Editing a minibinder against RaiA

Target, the ribosome-associated translation inhibitor RaiA from unclassified Candidatus Saccharibacteria (possibly one domain of it): MVELNISGVHFELDEGIKGYVEKKIGVMDKYVPRNERGASRGEVVLSEEEGKSKNRYTCDVTLYMPHETITAQESTVSIYAAVDIVEEKLKTQLLKHKDKQQNDRQRRRSIRMLKQFRGRR

Starting binder, 93 residues: HETNEELFERWLSIARENIDDFLEEISEYEGILSDDELFVLAFNLAVNAFYANVREKGESFDVKEDLDDYLDEHLEESIRKFMEIYDAGVAAQ

The predicted pose of the binder on its target:
Amino acid sequence: MVELNISGVHFELDEGIKGYVEKKIGVMDKYVPRNERGASRGEVVLSEEEGKSKNRYTCDVTLYMPHETITAQESTVSIYAAVDIVEEKLKTQLLKHKDKQQNDRQRRRSIRMLKQFRGRR
Amino acid sequence: HETNEELFERWLSIARENIDDFLEEISEYEGILSDDELFVLAFNLAVNAFYANVREKGESFDVKEDLDDYLDEHLEESIRKFMEIYDAGVAAQ
Repeated sequence: MVELNISGVHFELDEGIKGYVEKKIGVMDKYVPRNERGASRGEVVLSEEEGKSKNRYTCDVTLYMPHETITAQESTVSIYAAVDIVEEKLKTQLLKHKDKQQNDRQRRRSIRMLKQFRGRR
Repeated sequence: HETNEELFERWLSIARENIDDFLEEISEYEGILSDDELFVLAFNLAVNAFYANVREKGESFDVKEDLDDYLDEHLEESIRKFMEIYDAGVAAQ
């Protein structure tokens, strides 16, 4: 589980929405690179903007990883829908982050191989 | 479940299966890249083919990381084993 700090801004947190956030966002560690999981944390802010008829509920998540911080935000007419959309945005960004780390590993390995070939004597 | 040695052999098997395709893909860089650079490119194509195989089987991303860890830790052996496949593929062209 990713360690989450969940807070509300003009939004009452109840056990229902806290449980939903933990269920949807708190299990993102399988998308976090294995070597970063123990040092990764999340902050979730749930908010309501008074006087707004559309998109008045916002879910804002920041995941702090050792080598990258990612954020996702969505405003909707339903806080549960905002959490669902943010979940998908985070998953997409986490998979891209993993791909970038794999590419960086390959690049570093390629440099090691080329140096070894030049130094083979 | 799968040992690191079995995972390494799985990577080599995929490399053997696809080496002709890798050689065709890198052929446009002959005369542009050095022989060493062409070898490294083919080596990385084999790693990417392993990643695709993991994804096709629906396996965890951790399986990809296990191969990367093994290759990084055993790089000289990995180069030697892949070089056997690469050289055989070149000779068969």

The target site is an arginine-rich helical stretch around Lys98 to Phe117, plus a patch near Arg34. Binder helices 2, 3 and 4 lie against it. Nothing is measured in a lab: every structure and every call on an effect is computed. Each round edits the parent sequence, the best design so far. Edited residues are always the binder's, and the partners they touch are the target's.

Round 1. The edits are Glu65 to Arg and Asp68 to Asn in helix 3, and Leu75 to Asp in helix 4. Glu65 hydrogen-bonds to the target's Arg34 backbone, Asp68 salt-bridges Arg109, and Leu75 rests on Arg109, Arg112 and Met113. This variant is predicted to bind far less tightly than the parent sequence. Asn68 keeps hydrogen bonds but no salt bridge, Asp75 loses Met113, and Arg65 meets Pro33 while binder Asp66 and Asp69 let go of Arg34. Lost hydrophobic packing and poorer charge matching probably both contribute.

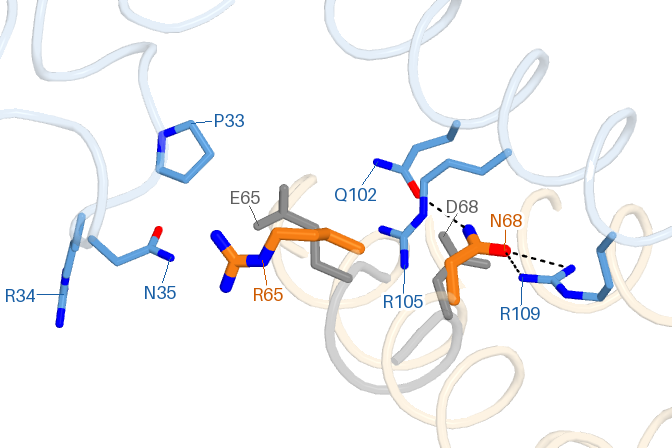
Asp68 to Asn and Glu65 to Arg near target Pro33, Arg34 and Arg109, with old side chains gray, new ones orange and target residues blue. Each close-up shows one of several predicted models, with close polar atoms joined by dashes; the text counts only contacts that most of the models share.

Round 2. Asp36 to Pro changes a helix 2 residue lying against Phe117. Asp72 to Gln, in helix 3, replaces a carboxylate that pairs with Arg105, Arg109 and Arg112. Predicted call: greatly reduces binding. No reliable pose emerges, so there are no new contacts to read. Neutral glutamine cannot form salt bridges, and proline may disturb the helix.

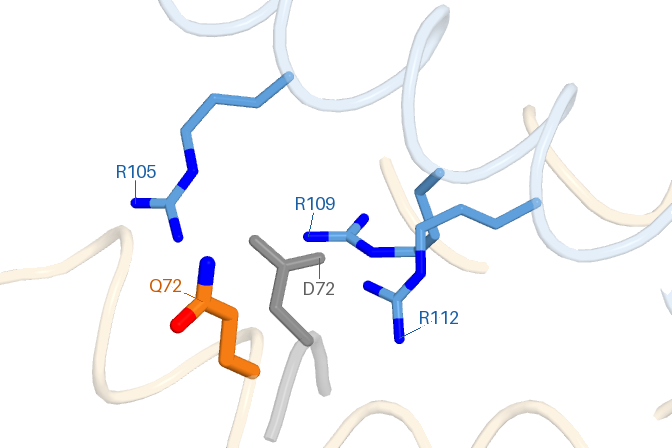
Asp72 to Gln, laid onto the parent's pose beside target Arg105, Arg109 and Arg112.

Round 3. Glu2 to Met sits in a loop with no steady target contact. In helix 3, Lys64 to Glu changes a residue touching Gln102, and Glu65 to Phe one touching Arg34. Adding these edits is expected to make binding tighter, and all three enter the parent sequence. Glu64 salt-bridges Lys98 and hydrogen-bonds to Gln102, while Phe65 settles against Val32, Pro33 and Lys98. Binder Phe61 also reaches Tyr31, and Met2 stays off the interface. The charge reversal and the new nonpolar packing are both plausible causes.

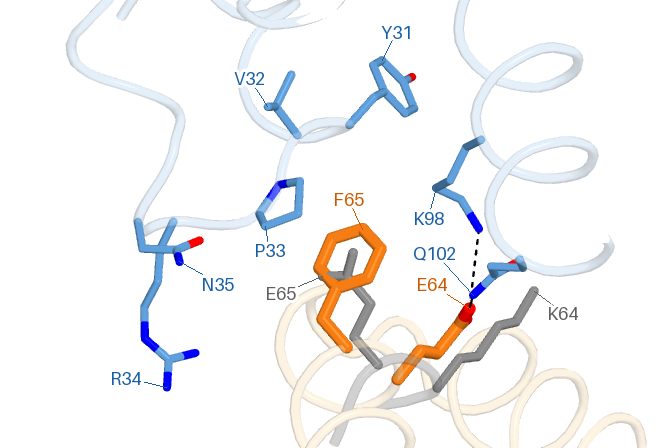
Glu65 to Phe and Lys64 to Glu with target Val32, Pro33, Lys98 and Gln102.

Round 4. Logging Glu37 to Met and Phe43 to His in helix 2, and Asp68 to Leu in helix 3. The old residues touch Leu114, Met113, and Arg105 with Arg109, respectively. Predicted affinity: about maintained, so the parent sequence stays. Met37 and His43 keep the same partners, and Leu68 gives up Arg109 but lies against Gln102 and Arg105. The Asp68 salt bridge seems dispensable here, perhaps because packing compensates.

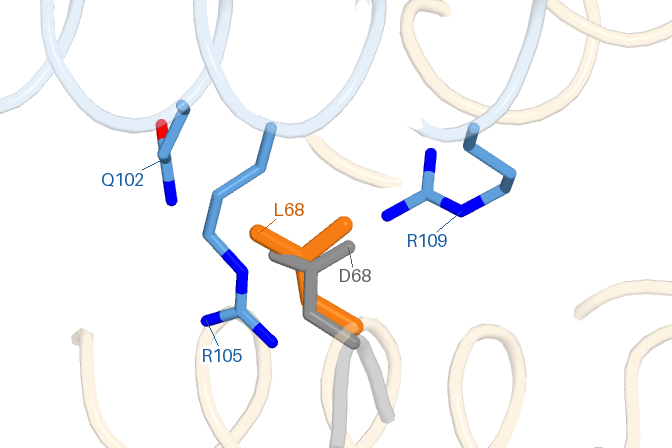
Asp68 to Leu near target Gln102, Arg105 and Arg109.

Round 5. Asp36 to Gly and Phe43 to Leu alter helix 2 contacts with Phe117 and Met113. Asp62 to Asn alters a helix 3 residue salt-bridged to the target's Arg34 and Arg37. The short version: much worse predicted binding. The binder cannot be placed with confidence. Neutralizing Asp62 is a reasonable suspect, but so are the two smaller side chains.

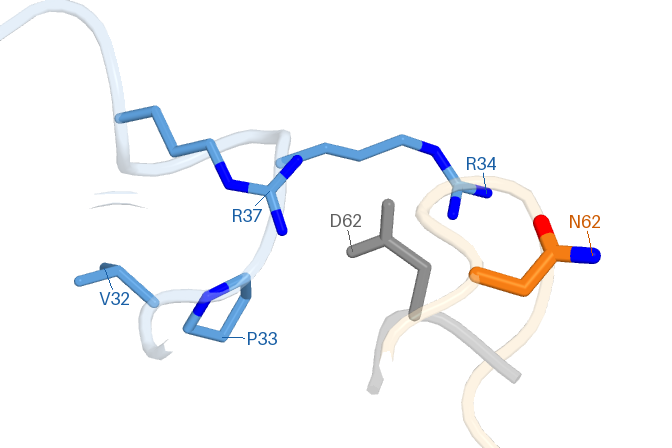
Asp62 to Asn, laid onto the parent's pose near target Arg34 and Arg37.

Round 6. The edits are Leu71 to Phe and Asp72 to Leu in helix 3, and Met83 to Gln in helix 4. Leu71 leans on Arg109, Asp72 holds the Arg105, Arg109 and Arg112 cluster, and Met83 only grazes Phe117. This variant is expected to bind far less tightly than its parent. Its pose is uncertain. Leucine at 72 offers the arginines no countercharge, which could explain much of the loss.

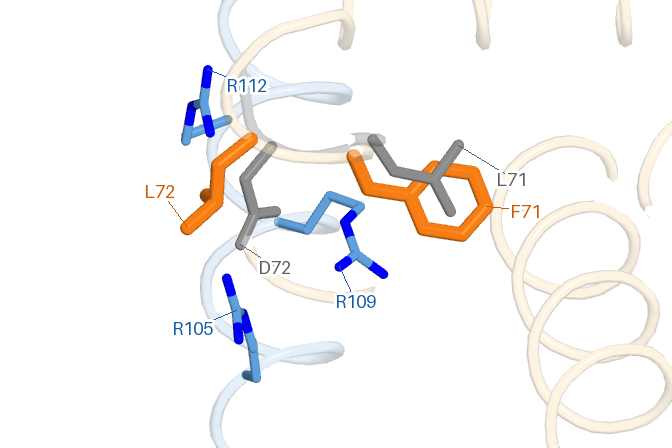
Asp72 to Leu and Leu71 to Phe, laid onto the parent's pose by target Arg105, Arg109 and Arg112.

Round 7. Arg55 to His changes a helix 2 residue that hydrogen-bonds to Gln102 but sits near the like-charged Lys98. Phe65 to Tyr adds a hydroxyl to the ring against Val32, Pro33 and Lys98. Predicted call: reduces binding. His55 makes no steady contact, and Tyr65 loses Val32. Either the missing hydrogen bond or a more polar ring in a nonpolar spot could be responsible.

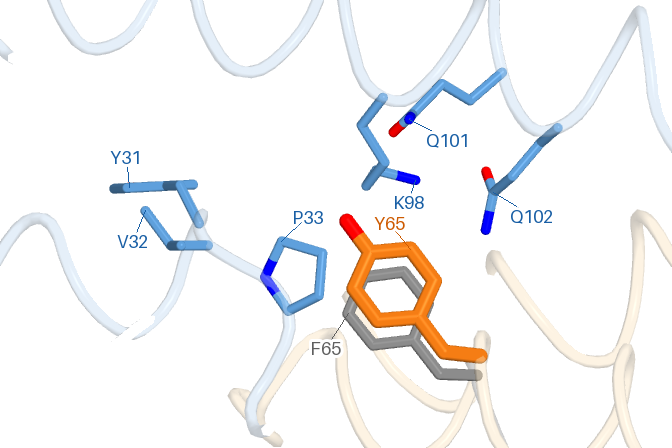
Phe65 to Tyr beside target Val32, Pro33 and Lys98.

Round 8. Asn44 to His and Asn48 to Tyr both sit in helix 2. Asn44 touches Gln106 and hydrogen-bonds to Ser110, and Asn48 hydrogen-bonds to Gln106. Making these edits is predicted to leave binding much weaker. Yet His44 bonds to Gln106 and Ser110, and Tyr48 reaches Asn103, although binder Phe65 slips off Val32. The contacts do not explain so large a drop; the rings may crowd this stretch.

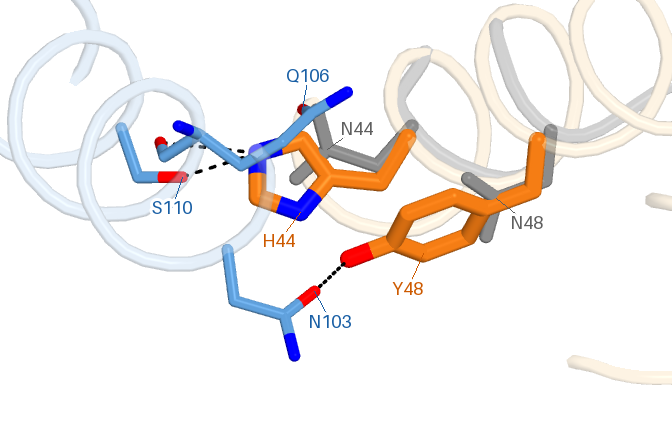
Asn44 to His and Asn48 to Tyr with target Asn103, Gln106 and Ser110.

Round 9. Logging Leu71 to Phe and Asp72 to Glu, at the helix 3 positions facing Arg109 and the wider arginine cluster. Predicted affinity: greatly worsened. Phe71 still lies on Arg109, but Glu72 only brushes Arg112 and forms no salt bridge. Since the charge is unchanged, aspartate's shorter reach seems to matter, though the bulkier neighbor could also be displacing the glutamate.

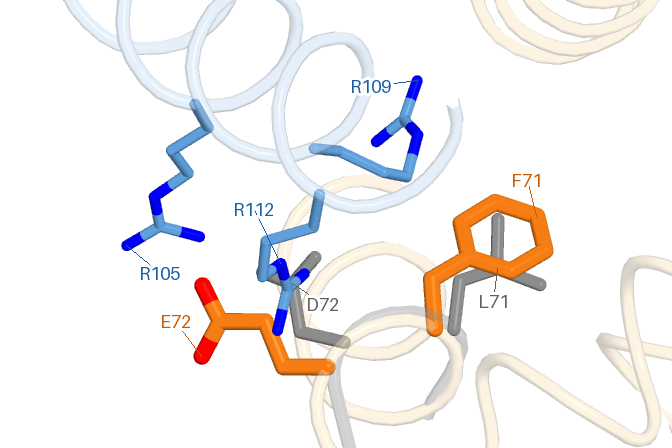
Asp72 to Glu and Leu71 to Phe by target Arg105, Arg109 and Arg112.

Round 10. Tyr51 to Gln removes a helix 2 ring lying on Gln102. Phe61 to Thr removes a helix 3 ring set among Tyr31, Leu95 and Lys98. The short version: much worse computed binding. Gln51 hardly reaches Gln102, and Thr61 loses Leu95 while hydrogen-bonding to Lys98 and the Lys30 backbone. Binder Glu64 also loses its salt bridge to Lys98. The new polar contacts apparently cannot replace the aromatic packing.

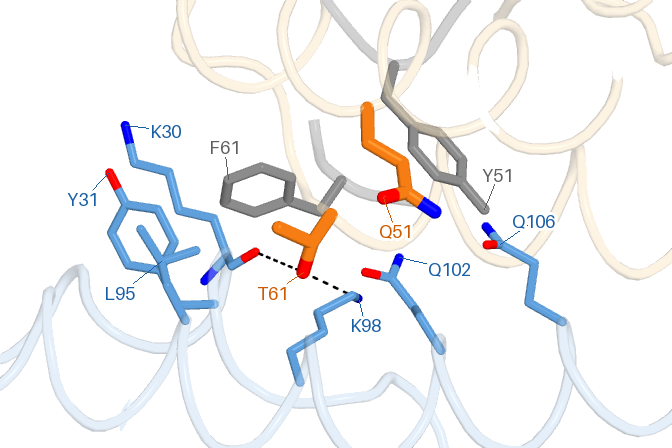
Phe61 to Thr and Tyr51 to Gln near target Lys30, Tyr31, Leu95, Lys98 and Gln102.

Round 11. Phe61 to Asp and Phe65 to Glu put acids in place of the helix 3 rings covering Tyr31, Val32, Pro33, Leu95 and Lys98. This variant is predicted to bind less tightly than the parent sequence. Asp61 salt-bridges Lys98 and Glu65 salt-bridges Arg34, but neither touches Tyr31, Val32 or Leu95. Even on a basic target, this patch seems to prefer nonpolar cover to extra charge pairs.

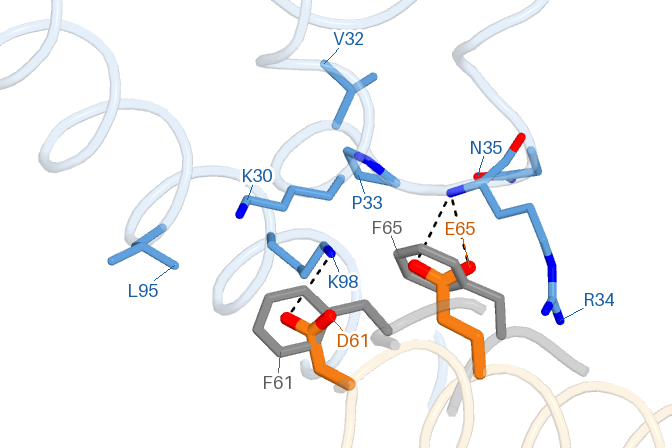
Phe65 to Glu and Phe61 to Asp with target Val32, Pro33, Arg34, Leu95 and Lys98.

Round 12. Glu37 to Val shortens a helix 2 side chain resting on Leu114, and Leu71 to Gln makes the helix 3 contact with Arg109 polar. Predicted call: reduces binding. Both new residues barely reach those partners. Position 37 may need length, since methionine keeps the contact in round 4, and leucine probably suits the aliphatic stem of Arg109 better than glutamine does.

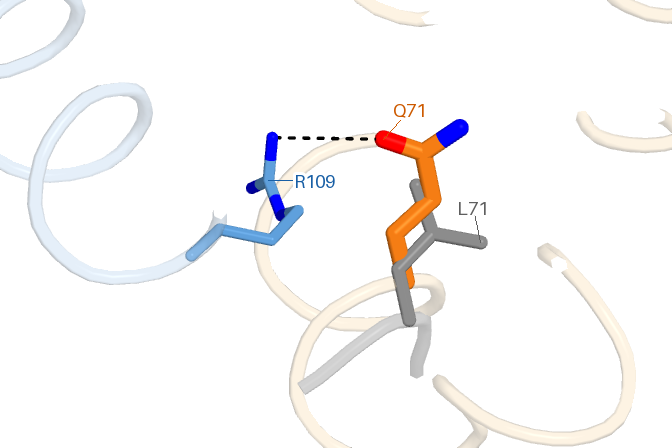
Leu71 to Gln beside target Arg109.

Round 13. The edits are Tyr51 to Gln in helix 2, and Asp68 to His and Asp72 to Trp in helix 3. Tyr51 covers Gln102, Asp68 pairs with Arg109, and Asp72 with Arg105, Arg109 and Arg112. Adding these is expected to make binding far weaker. No trustworthy pose results. With Asp68 replaceable in round 4, suspicion falls more on the bulky, uncharged Trp72 and the missing tyrosine.

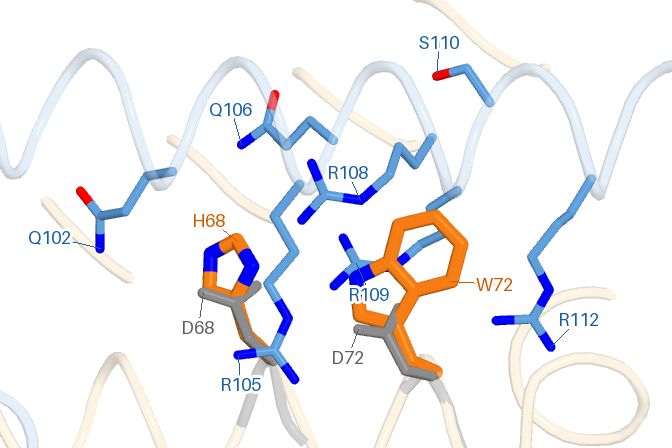
Asp72 to Trp and Asp68 to His, laid onto the parent's pose near target Arg105, Arg109 and Arg112.

Round 14. Logging Val47 to Ile, at a helix 2 position that skims Gln106 and Arg109, with Leu71 to Ala and Asp72 to Glu, which face Arg109 and the arginine cluster. Predicted affinity: greatly worsened. The pose is unresolved. Glu72 now fares badly beside both a large and a small residue at 71, which points toward the glutamate, although losing Leu71 is common to both variants too.

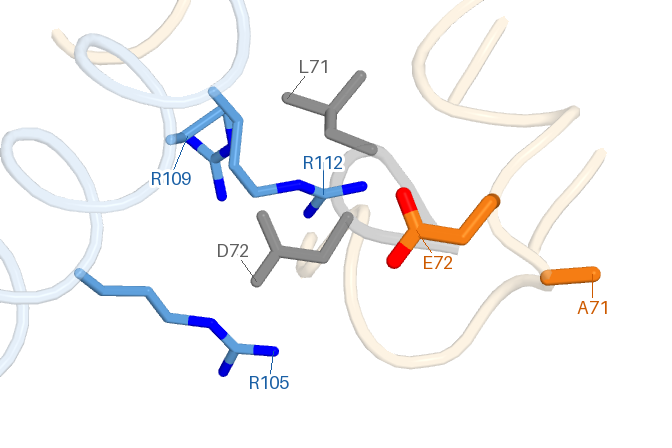
Asp72 to Glu and Leu71 to Ala, laid onto the parent's pose by target Arg105, Arg109 and Arg112.

Round 15. Asn44 to Gly removes the helix 2 side chain that touches Gln106 and bonds to Ser110. Glu76 to Asp shortens a helix 4 residue with no steady contact. The short version: better predicted binding, and both edits join the parent sequence. Gly44 scarcely touches Gln106, but binder Val47 now rests against it, and Asp76 hydrogen-bonds to Gln116. Extra room at 44 would fit the suspected crowding in round 8, though the new bond could equally account for the gain.

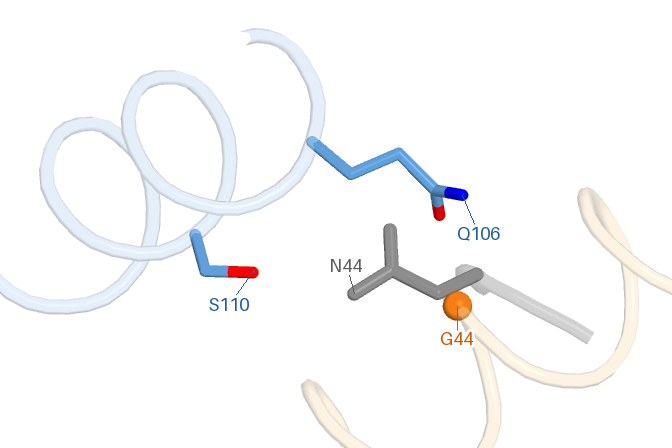
Asn44 to Gly near target Gln106 and Ser110.

Round 16. Glu37 to Tyr and Arg55 to Val in helix 2 come with Asp72 to Thr in helix 3. Glu37 touches Leu114, Arg55 bonds to Gln102 and now salt-bridges Asp99, and Asp72 holds the arginine cluster. This variant is predicted to bind far less tightly than its parent. No dependable placement is found. Neither valine nor threonine can keep the old salt bridges, a likely reason.

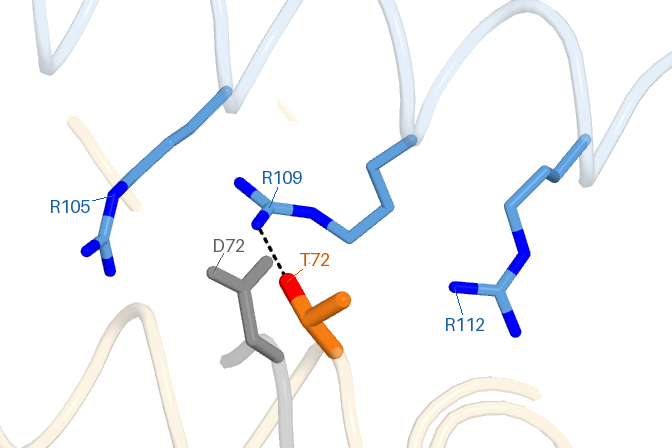
Asp72 to Thr with target Arg105, Arg109 and Arg112.

Round 17. The edits are Phe43 to Lys in helix 2, Asp66 to Gln in helix 3 and Leu75 to Pro in helix 4. Phe43 lies on Met113, Asp66 pairs with Arg34, and Leu75 touches Arg109, Arg112 and Met113. Predicted call: greatly reduces binding. The pose shifts: Lys43 leaves Met113, Gln66 has no steady partner, and Pro75 loses Arg112. Lysine is probably unwelcome on this basic face, and proline may distort helix 4.

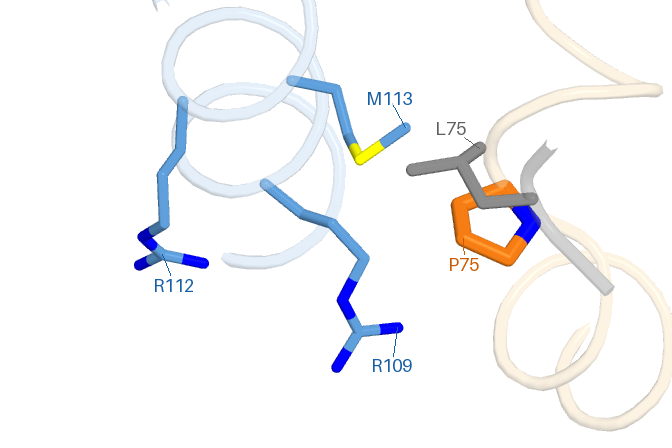
Leu75 to Pro beside target Arg109, Arg112 and Met113.

The best design overall comes from round 15 and carries Glu2 to Met, Asn44 to Gly, Lys64 to Glu, Glu65 to Phe and Glu76 to Asp. It is predicted to bind far better than the starting binder, with a confidently modelled interface.

Final binder: HMTNEELFERWLSIARENIDDFLEEISEYEGILSDDELFVLAFGLAVNAFYANVREKGESFDVEFDLDDYLDEHLDESIRKFMEIYDAGVAAQ

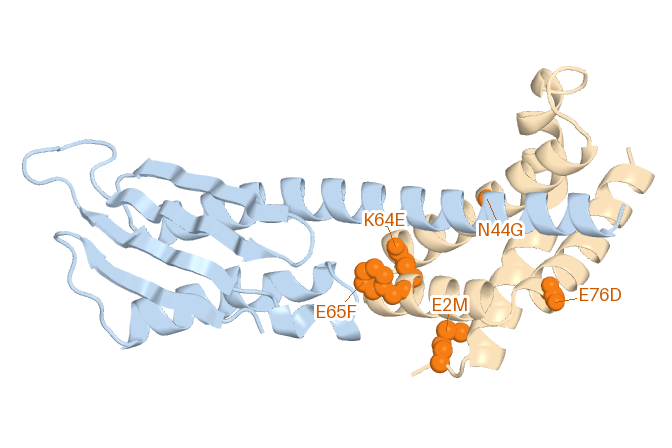
The whole final complex, with the target pale blue, the binder pale orange and the side chains that differ from the start as orange spheres.

No edit is tested alone, so the lessons are inferences. The predictions favor acids matched to the target's basic residues, above all binder Asp72 among Arg105, Arg109 and Arg112. Every variant replacing it is predicted to bind far worse, even with glutamate. Binder Asp62 and Asp66 serve the target's Arg34 region and Glu64 serves Lys98, while Asp68 looks more negotiable.

The predictions also favor nonpolar packing on either side. Binder Phe61 and Phe65 cover the target's Tyr31, Val32, Pro33 and Leu95, and binder Phe39, Val40, Phe43, Leu75 and Ile79 cover the face formed by Met113, Leu114 and Phe117. In between, they favor leucine at 71, tyrosine at 51, arginine at 55, little bulk at 44 and an aspartate at 76 bonding to the target's Gln116. They disfavor prolines in the interface helices, rings at 44 and 48 together, new positive charge near the target's arginines, and trading the aromatic packing at 61 and 65 for polar contacts.